Mutating a nanobody against a STAS/SEC14 domain-containing protein

The target is a STAS/SEC14 domain-containing protein from Oceanicoccus: MNMPCVPKWLGKIIHWNFKGEITTEQLIDTFAELYGDARFDDTRGQVRNYREIKGAFTVEDVRKIAAYDRAAAKTNPYMKVAVVTTGHETHSAFAALYDAELYDTNWEISLFTCEEEALAWVG

The starting nanobody, numbered sequentially like the target, is the first reference: QVQLVESGGGLVQAGGSLRLSCAASGFTFSNSIMAWYRQAPGKEREWVAAIVVDGGRARYADSVKGRFTISRDNAKNTVYLQMNSLKPEDTAVYYCNVFPIRDNRLTDPYWGQGTQVTVSA

Predicted starting complex, target first:
């Protein structure tokens, strides 16, 4: 149904623009492909834009995504992850769940509603 | 049936400290996400800090990092916000909020009625 999301590299920042109906498994597959990319070890920032994604994450979805990122943090210990959303207050709660799963990492997570602010923060 | 009661607000001089409390009842405290928000006059409500009650680390807005600490006492069903090095810009009504986790989902949030914090220059 949906194409996998194709990341865009901006120097040492990787940008994801997720659109439409994307399952948690598809998200994980795209992150797993990033983590296998030779450029990942030099990546220091990610912008994950969810403004156009359809559907809602469950608690388990967020925890699965966090588990993959936690594993990636073992090989790339310092990362800024900017999450771009529409600003609904549930997004702050999901960010807390995500961040709690990364408690023993040096990955920094922040929420934005503006992609330009997110890019500035990571870069 | 869910009730959140904030307390501990007041008037304080810049540089001072306050500790806010949010006493919670009517839900399973250990399976929830609790947060503090604030709203200054004429401004949108903004997120300040959050904690997964059973989880590891807390999250903070950039404007309060290093100055504010969210914590919990599960035995008392209470969440705290320790506010140090207060600035006039921290003046707001502070609200406690909870998102219960039910059946693998975040349910709709519950809000307290708020407690006023006023920081004078």
């Amino acid at each position: 149904m949906n194409m996998p999301c194709v990341p865009k590299w901006l120097g040492k920042i990787i940008h994801w623009n997720f659109k439409g109906e994307i399952t948690t498994e598809q998200l994980i597959d795209t992150f797993a492909e990033l983590y296998g990319d030779a450029r990942f070890d030099d990546t220091r920032g990610q912008v994950r834009n969810y403004r156009e994604i359809k559907g809602a994450f469950t608690v388990e979805d967020v925890r699965k995504i966090a588990a993959y990122d936690r594993a990636a943090a073992k090989t790339n210990p310092y990362m800024k992850v900017a999450v771009v959303t529409t600003g609904h207050e549930t997004h702050s709660a999901f960010a807390a769940l995500y961040d709690a799963e990364l408690y023993d990492t040096n990955w920094e997570i922040s929420l934005f509603t503006c992609e330009e602010e997110a890019l500035a923060w990571v870069g | 049936q869910v009730q959140l009661v904030e307390s501990g607000g007041g008037l304080v001089q810049a540089g001072g400290s306050l500790r806010l409390s949010c006493a919670a009842s009517g839900f399973t405290f250990s399976n929830s996400i609790m947060a503090w928000y604030r709203q200054a006059p004429g401004k949108e409500r903004e997120w300040v800090a959050a904690i997964v009650v059973d989880g590891g680390r807390a999250r903070y807005a950039d404007s309060v990092k290093g100055r504010f600490t969210i914590s919990r006492d599960n035995a008392k069903n209470t969440v705290y916000l320790q506010m140090n090095s207060l600035k006039p810009e921290d003046t707001a009504v502070y609200y406690c909020n909870v998102f219960p986790i039910r059946d693998n989902r975040l349910t709709d949030p519950y809000w307290g009625q708020g407690t006023q914090v006023t920081v004078s220059a």

All structures and effects described here come from computation and remain unverified by experiment.

Does histidine in place of the binder's Phe99 sacrifice binding strength? No, predicted strength improves, and this variant becomes the reference. In CDR3, phenylalanine lies against the target's Glu89, Thr90 and Ala93. Histidine keeps the latter two, while the binder's Leu106 gains contact with target Leu97. A smaller, more polar ring may suit this partly polar spot.

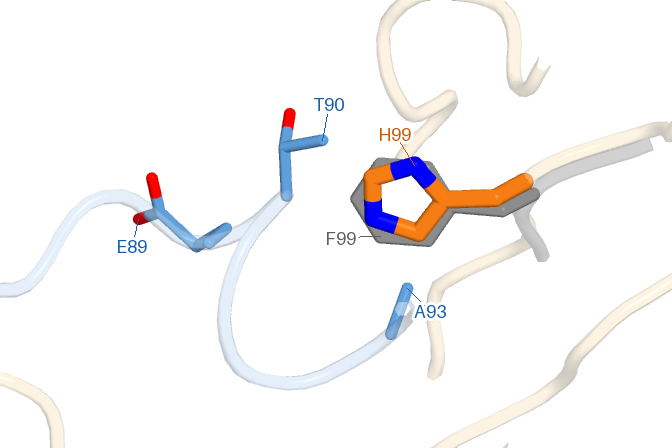
Histidine in place of Phe99 beside target Glu89, Thr90 and Ala93, with the old side chain gray, the new one orange and target residues blue. Here and below, any dashes link polar atoms that lie close in one sampled model; the text counts only contacts that most of the models share.

Is the variant with threonine in place of the binder's Gly56 an improvement over the reference? No, it is predicted to be a large step backward, with no reliable binding position. This CDR2 glycine only grazes the target's Ala100 and Tyr103. Threonine may crowd them, or the loop may need a backbone shape that glycine adopts more easily.

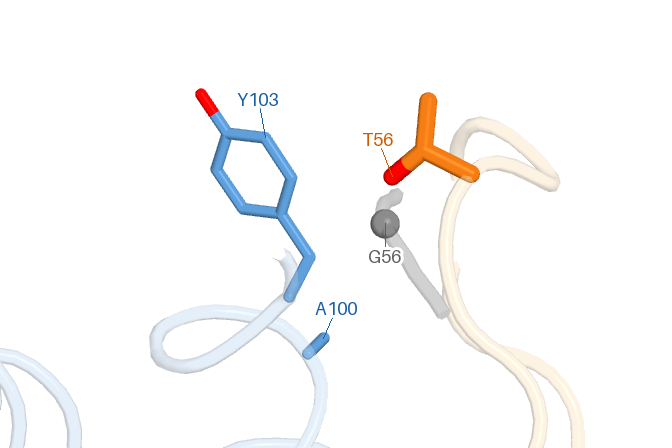
Threonine in place of Gly56, laid onto the reference pose near target Ala100 and Tyr103.

If you tried glutamine in place of the binder's Val52, what would you anticipate? A steep predicted decline, again without a trustworthy pose. This CDR2 valine rests on Ala96, Leu97 and Ala100 of a target helix. That nonpolar patch probably offers a longer, polar side chain little room and few hydrogen-bond partners.

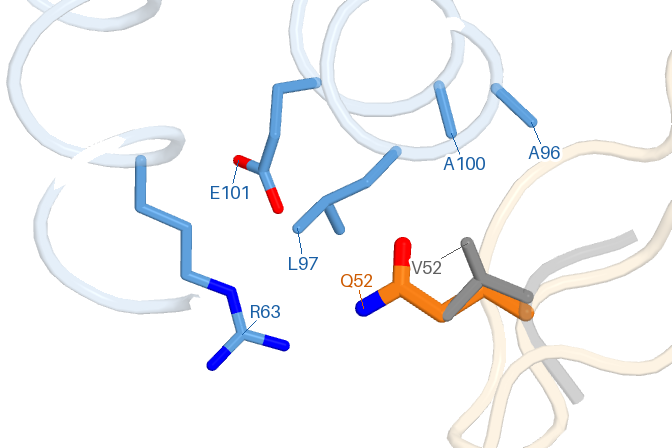
Glutamine in place of Val52, with target Arg63, Ala96, Leu97, Ala100 and Glu101.

Would you expect lysine in place of the binder's Asn104 to destabilise the complex? Yes, it is likely much destabilised, and the model cannot place the binder with confidence. This CDR3 asparagine hydrogen-bonds to the target's Thr58 and the backbone of Glu60, while its own backbone bonds to that of target Val59. Long, charged lysine probably cannot preserve this close arrangement, even with a glutamate nearby.

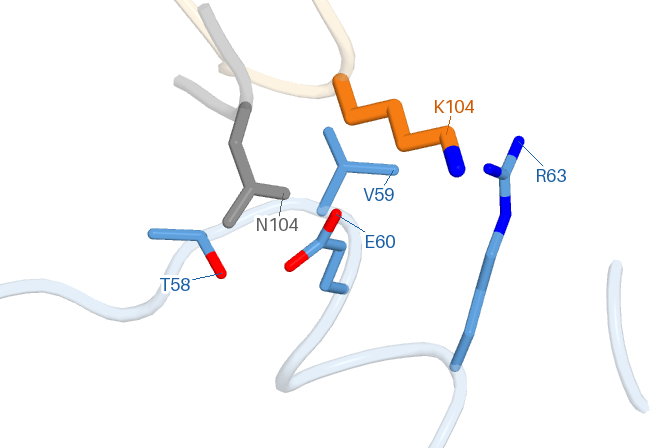
Lysine in place of Asn104, with target Thr58, Val59, Glu60 and Arg63.

With tyrosine in place of its Arg57, would the binder hold the target more firmly? No, less firmly, the model predicts. From CDR2, arginine forms a salt bridge with the target's Asp99, touches Leu102 and Tyr103, and hydrogen-bonds to the backbone at Asp99, Leu102, Thr105 and Trp107. Tyrosine merely leans on target Ala100 and Tyr103, which apparently does not repay the lost bonds.

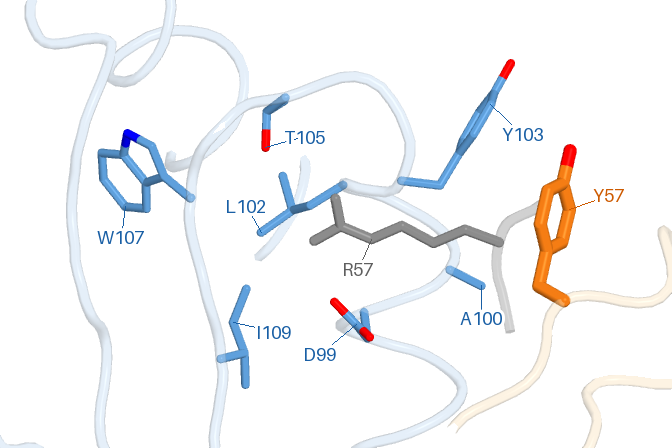
Tyrosine in place of Arg57, with target Asp99, Ala100, Leu102, Tyr103, Thr105 and Trp107.

Do three binder mutations together, histidine in place of Arg57, glutamine in place of His99 and leucine in place of Pro100, sacrifice binding strength? No, predicted strength improves, and all three enter the reference. His57 trades arginine's polar network for contact with the target's Ala100 and Tyr103. Gln99 hydrogen-bonds to target Thr90, where histidine only touched Thr90 and Ala93. Neither residue at binder position 100 contacts the target steadily. Elsewhere, the binder's Arg59 gains a hydrogen bond to the backbone of target Ile109, and Leu106 loses target Leu97. The bond to Thr90 may help, but no single mutation can take the credit.

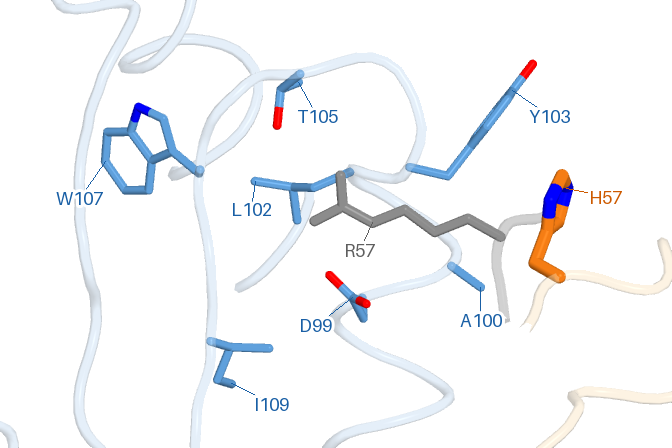
Histidine in place of Arg57, with target Asp99, Ala100, Leu102, Tyr103, Thr105 and Trp107.

Is the variant with lysine in place of the binder's Leu106 an improvement? No, it is a major predicted setback and yields no dependable pose. This CDR3 leucine nestles among the target's Val59, Thr90, Ala93 and Phe94. Burying a charge in such largely nonpolar surroundings is probably costly.

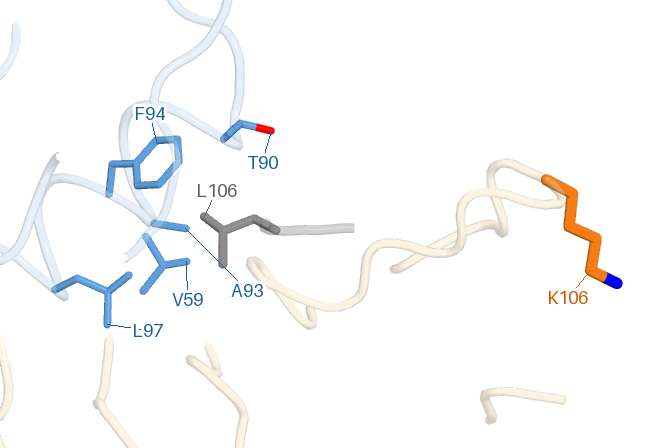
Lysine in place of Leu106, laid onto the reference pose near target Val59, Thr90, Ala93, Phe94 and Leu97.

What would you anticipate from isoleucine in place of the binder's Leu106? A predicted decline. Isoleucine keeps the target's Ala93 and Phe94 and reaches Leu97, but loses Val59 and Thr90. The binder's Gln99 and Pro109 gain contact with target Glu89, apparently without compensating. Isoleucine is as greasy as leucine, so its branching next to the backbone may be the difficulty.

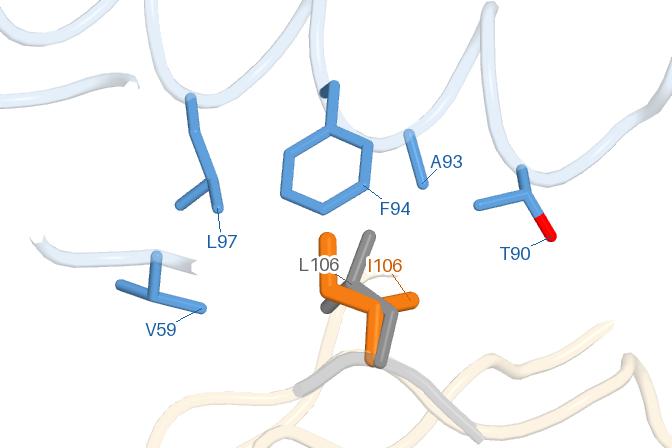
Isoleucine in place of Leu106, with target Val59, Thr90, Ala93, Phe94 and Leu97.

Would you expect leucine in place of the binder's Arg59 to destabilise the complex? No, the complex is likely stabilised, and this variant becomes the reference. The CDR2 arginine's salt bridge to target Asp99 and hydrogen bond to the Ile109 backbone disappear, but leucine still lies against Ala95, Ala96 and Asp99 and adds packing with Ile109. The binder's framework Trp47 gains target Ser92 and Leu111, and Gln99 gains Glu89, though Ile33 loses Leu97. Nonpolar packing seems worth more here than the charge pair.

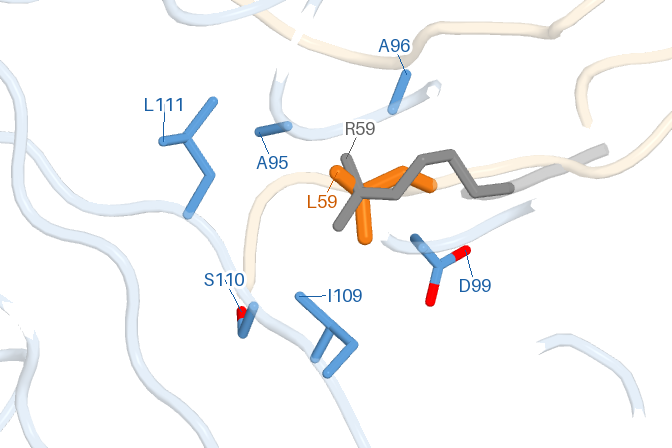
Leucine in place of Arg59, with target Ala95, Ala96, Asp99, Ile109, Ser110 and Leu111.

Would phenylalanine in place of its Ile33 give the binder a firmer hold? No, the predicted hold is much weaker. This CDR1 isoleucine touches the target's Ala93, and phenylalanine adds Leu97. The binder's His57 and Gln99 gain hydrogen bonds to target Asp99 and the Thr90 backbone, respectively, while Leu106 loses Ala93. The ring may crowd its neighbours, but these contacts do not explain so large a drop.

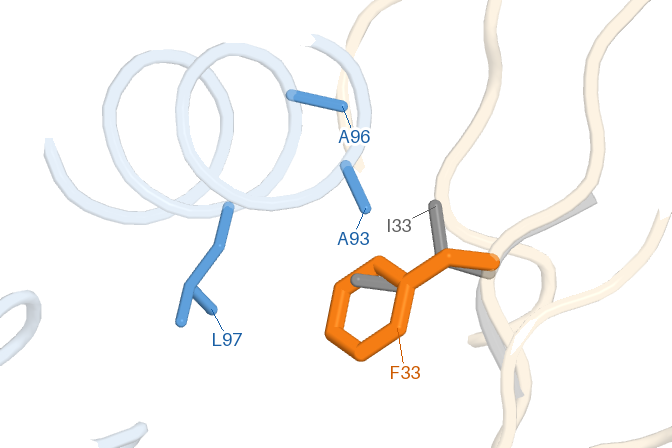
Phenylalanine in place of Ile33, with target Ala93, Ala96 and Leu97.

Does lysine in place of the binder's Ala58 sacrifice binding strength? Yes, predicted strength falls. Both residues at this CDR2 position only brush the target's Asp99, and no salt bridge forms. The binder's Val52 loses target Ala100, while His57 gains a hydrogen bond to Asp99 and Ile33 regains Leu97. The cost may be indirect, since the contacts give no clear cause.

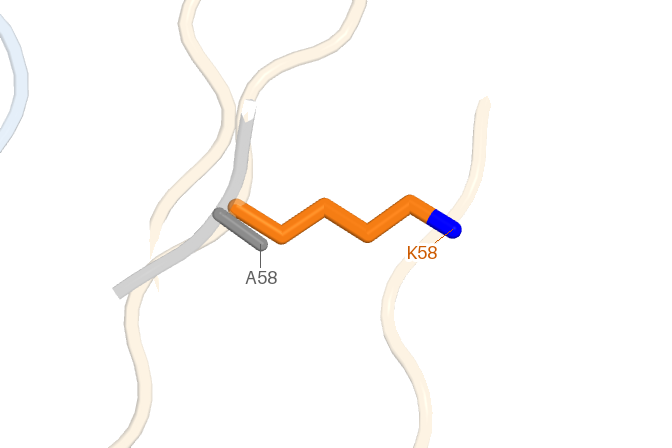
Lysine in place of Ala58, with no target residue close enough to be drawn.

Is the binder variant with tyrosine in place of His57, arginine in place of Leu59 and proline in place of Leu100 an improvement? No, it is predicted to be far worse. Tyr57 touches the target's Ala100 and Tyr103, as histidine does, and position 100 still has no steady partner. Arg59 restores the salt bridge to target Asp99 but gives up Ala95 and Ile109, and the binder's Trp47 loses target Ser92. Losing Leu59's packing plausibly contributes, given its earlier benefit, though the three effects cannot be separated.

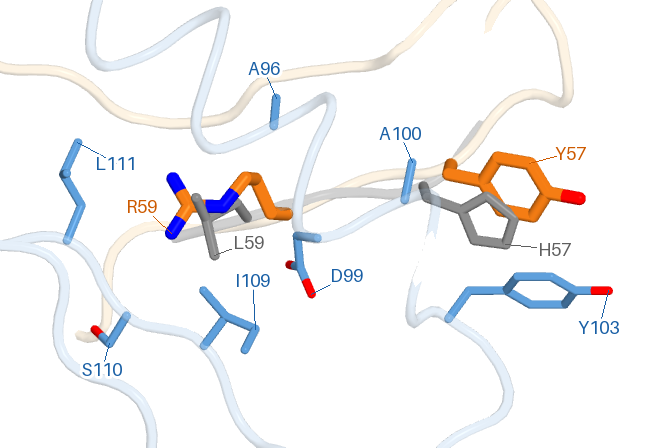
Arginine in place of Leu59 and tyrosine in place of His57, with target Ala96, Asp99, Ala100, Tyr103 and Ile109.

If you tried methionine in place of the binder's Leu106, what would you anticipate? Essentially no predicted change, so leucine stays. In the present reference, leucine contacts the target's Ala93 and Phe94, and methionine keeps both and adds Thr90. Like leucine, it is nonpolar and unbranched next to the backbone, which may be why it fits.

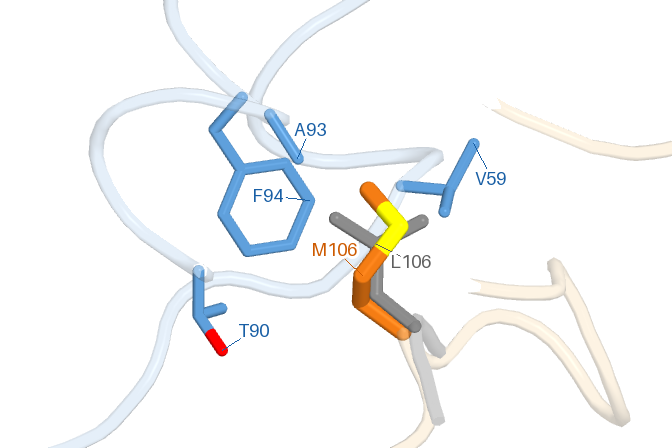
Methionine in place of Leu106, with target Val59, Thr90, Ala93 and Phe94.

Would you expect histidine in place of the binder's Leu59 to destabilise the complex? Yes, it is likely destabilised. Histidine retains the target's Ala96, Asp99 and Ile109 and hydrogen-bonds to Asp99, but loses Ala95, while the binder's Gln99 loses target Glu89. As with arginine, a polar bond seems a poor exchange for leucine's nonpolar fit.

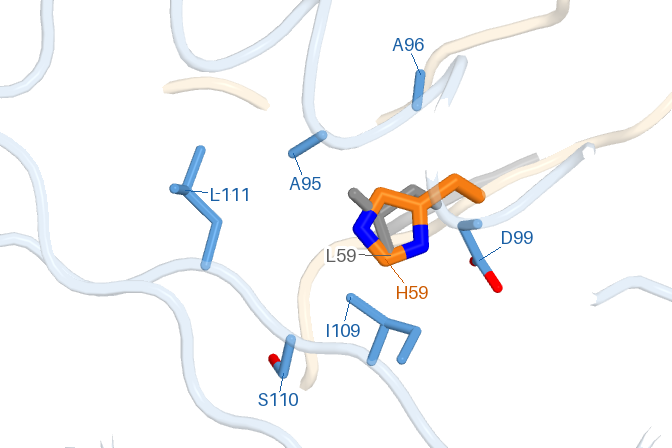
Histidine in place of Leu59, with target Ala95, Ala96, Asp99, Ile109, Ser110 and Leu111.

With valine in place of its Gln99, would the binder hold on more firmly? No, less firmly in the model. Glutamine lies against the target's Glu89 and hydrogen-bonds to Thr90, whereas valine touches only Ala93. The binder's Tyr37 gains hydrogen bonds to target Ser92 and the Glu89 backbone, but Val52 loses target Ala100. Together with histidine's advantage over phenylalanine, this suggests a preference for polar side chains here.

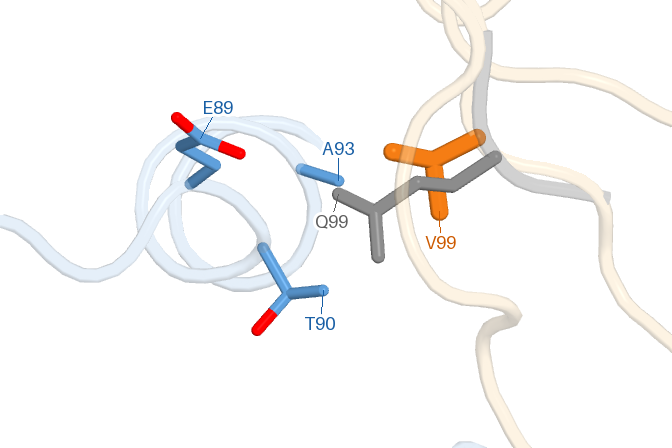
Valine in place of Gln99, with target Glu89, Thr90 and Ala93.

The best design carries His57, Leu59, Gln99 and Leu100, and is predicted to bind far better than the start, with a confidently modelled interface: QVQLVESGGGLVQAGGSLRLSCAASGFTFSNSIMAWYRQAPGKEREWVAAIVVDGGHALYADSVKGRFTISRDNAKNTVYLQMNSLKPEDTAVYYCNVQLIRDNRLTDPYWGQGTQVTVSA

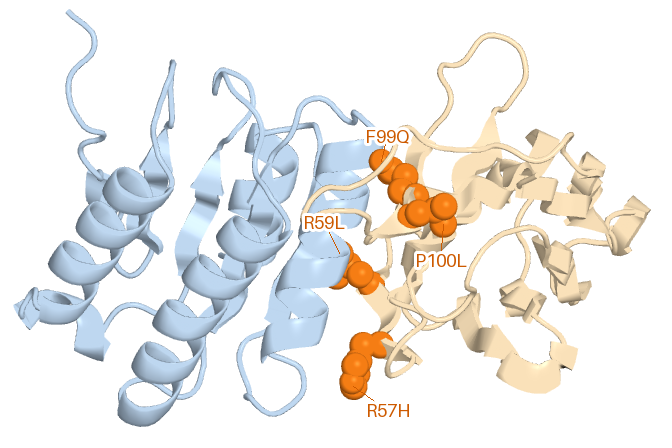
The whole final complex, with the target pale blue, the binder pale orange and side chains that differ from the start as orange spheres.

For this target, the predictions favor moderately sized nonpolar side chains along the helical face from Ala93 to Ala100: isoleucine at binder position 33, valine at 52, leucine at 59, and leucine or methionine at 106. Polar contacts are favored on either side, with the binder's Gln99 bonding to target Thr90 and Asn104 to the stretch from Thr58 to Glu60. Histidine at binder position 57 and leucine at 100 belong to the best combination, but neither is tested alone. The binder's Ile101 and framework Tyr37, Trp47, Lys65 and Trp111 also contact the target, as does Pro109, though their preferences are unexplored.

The predictions argue against enlarging the binder's Ile33, Gly56 or Ala58, putting polar or charged groups at 52, 59 or 106, and replacing Asn104 with lysine. They also suggest that an extra bond to the target's Asp99 is not worth the loss of good nonpolar packing.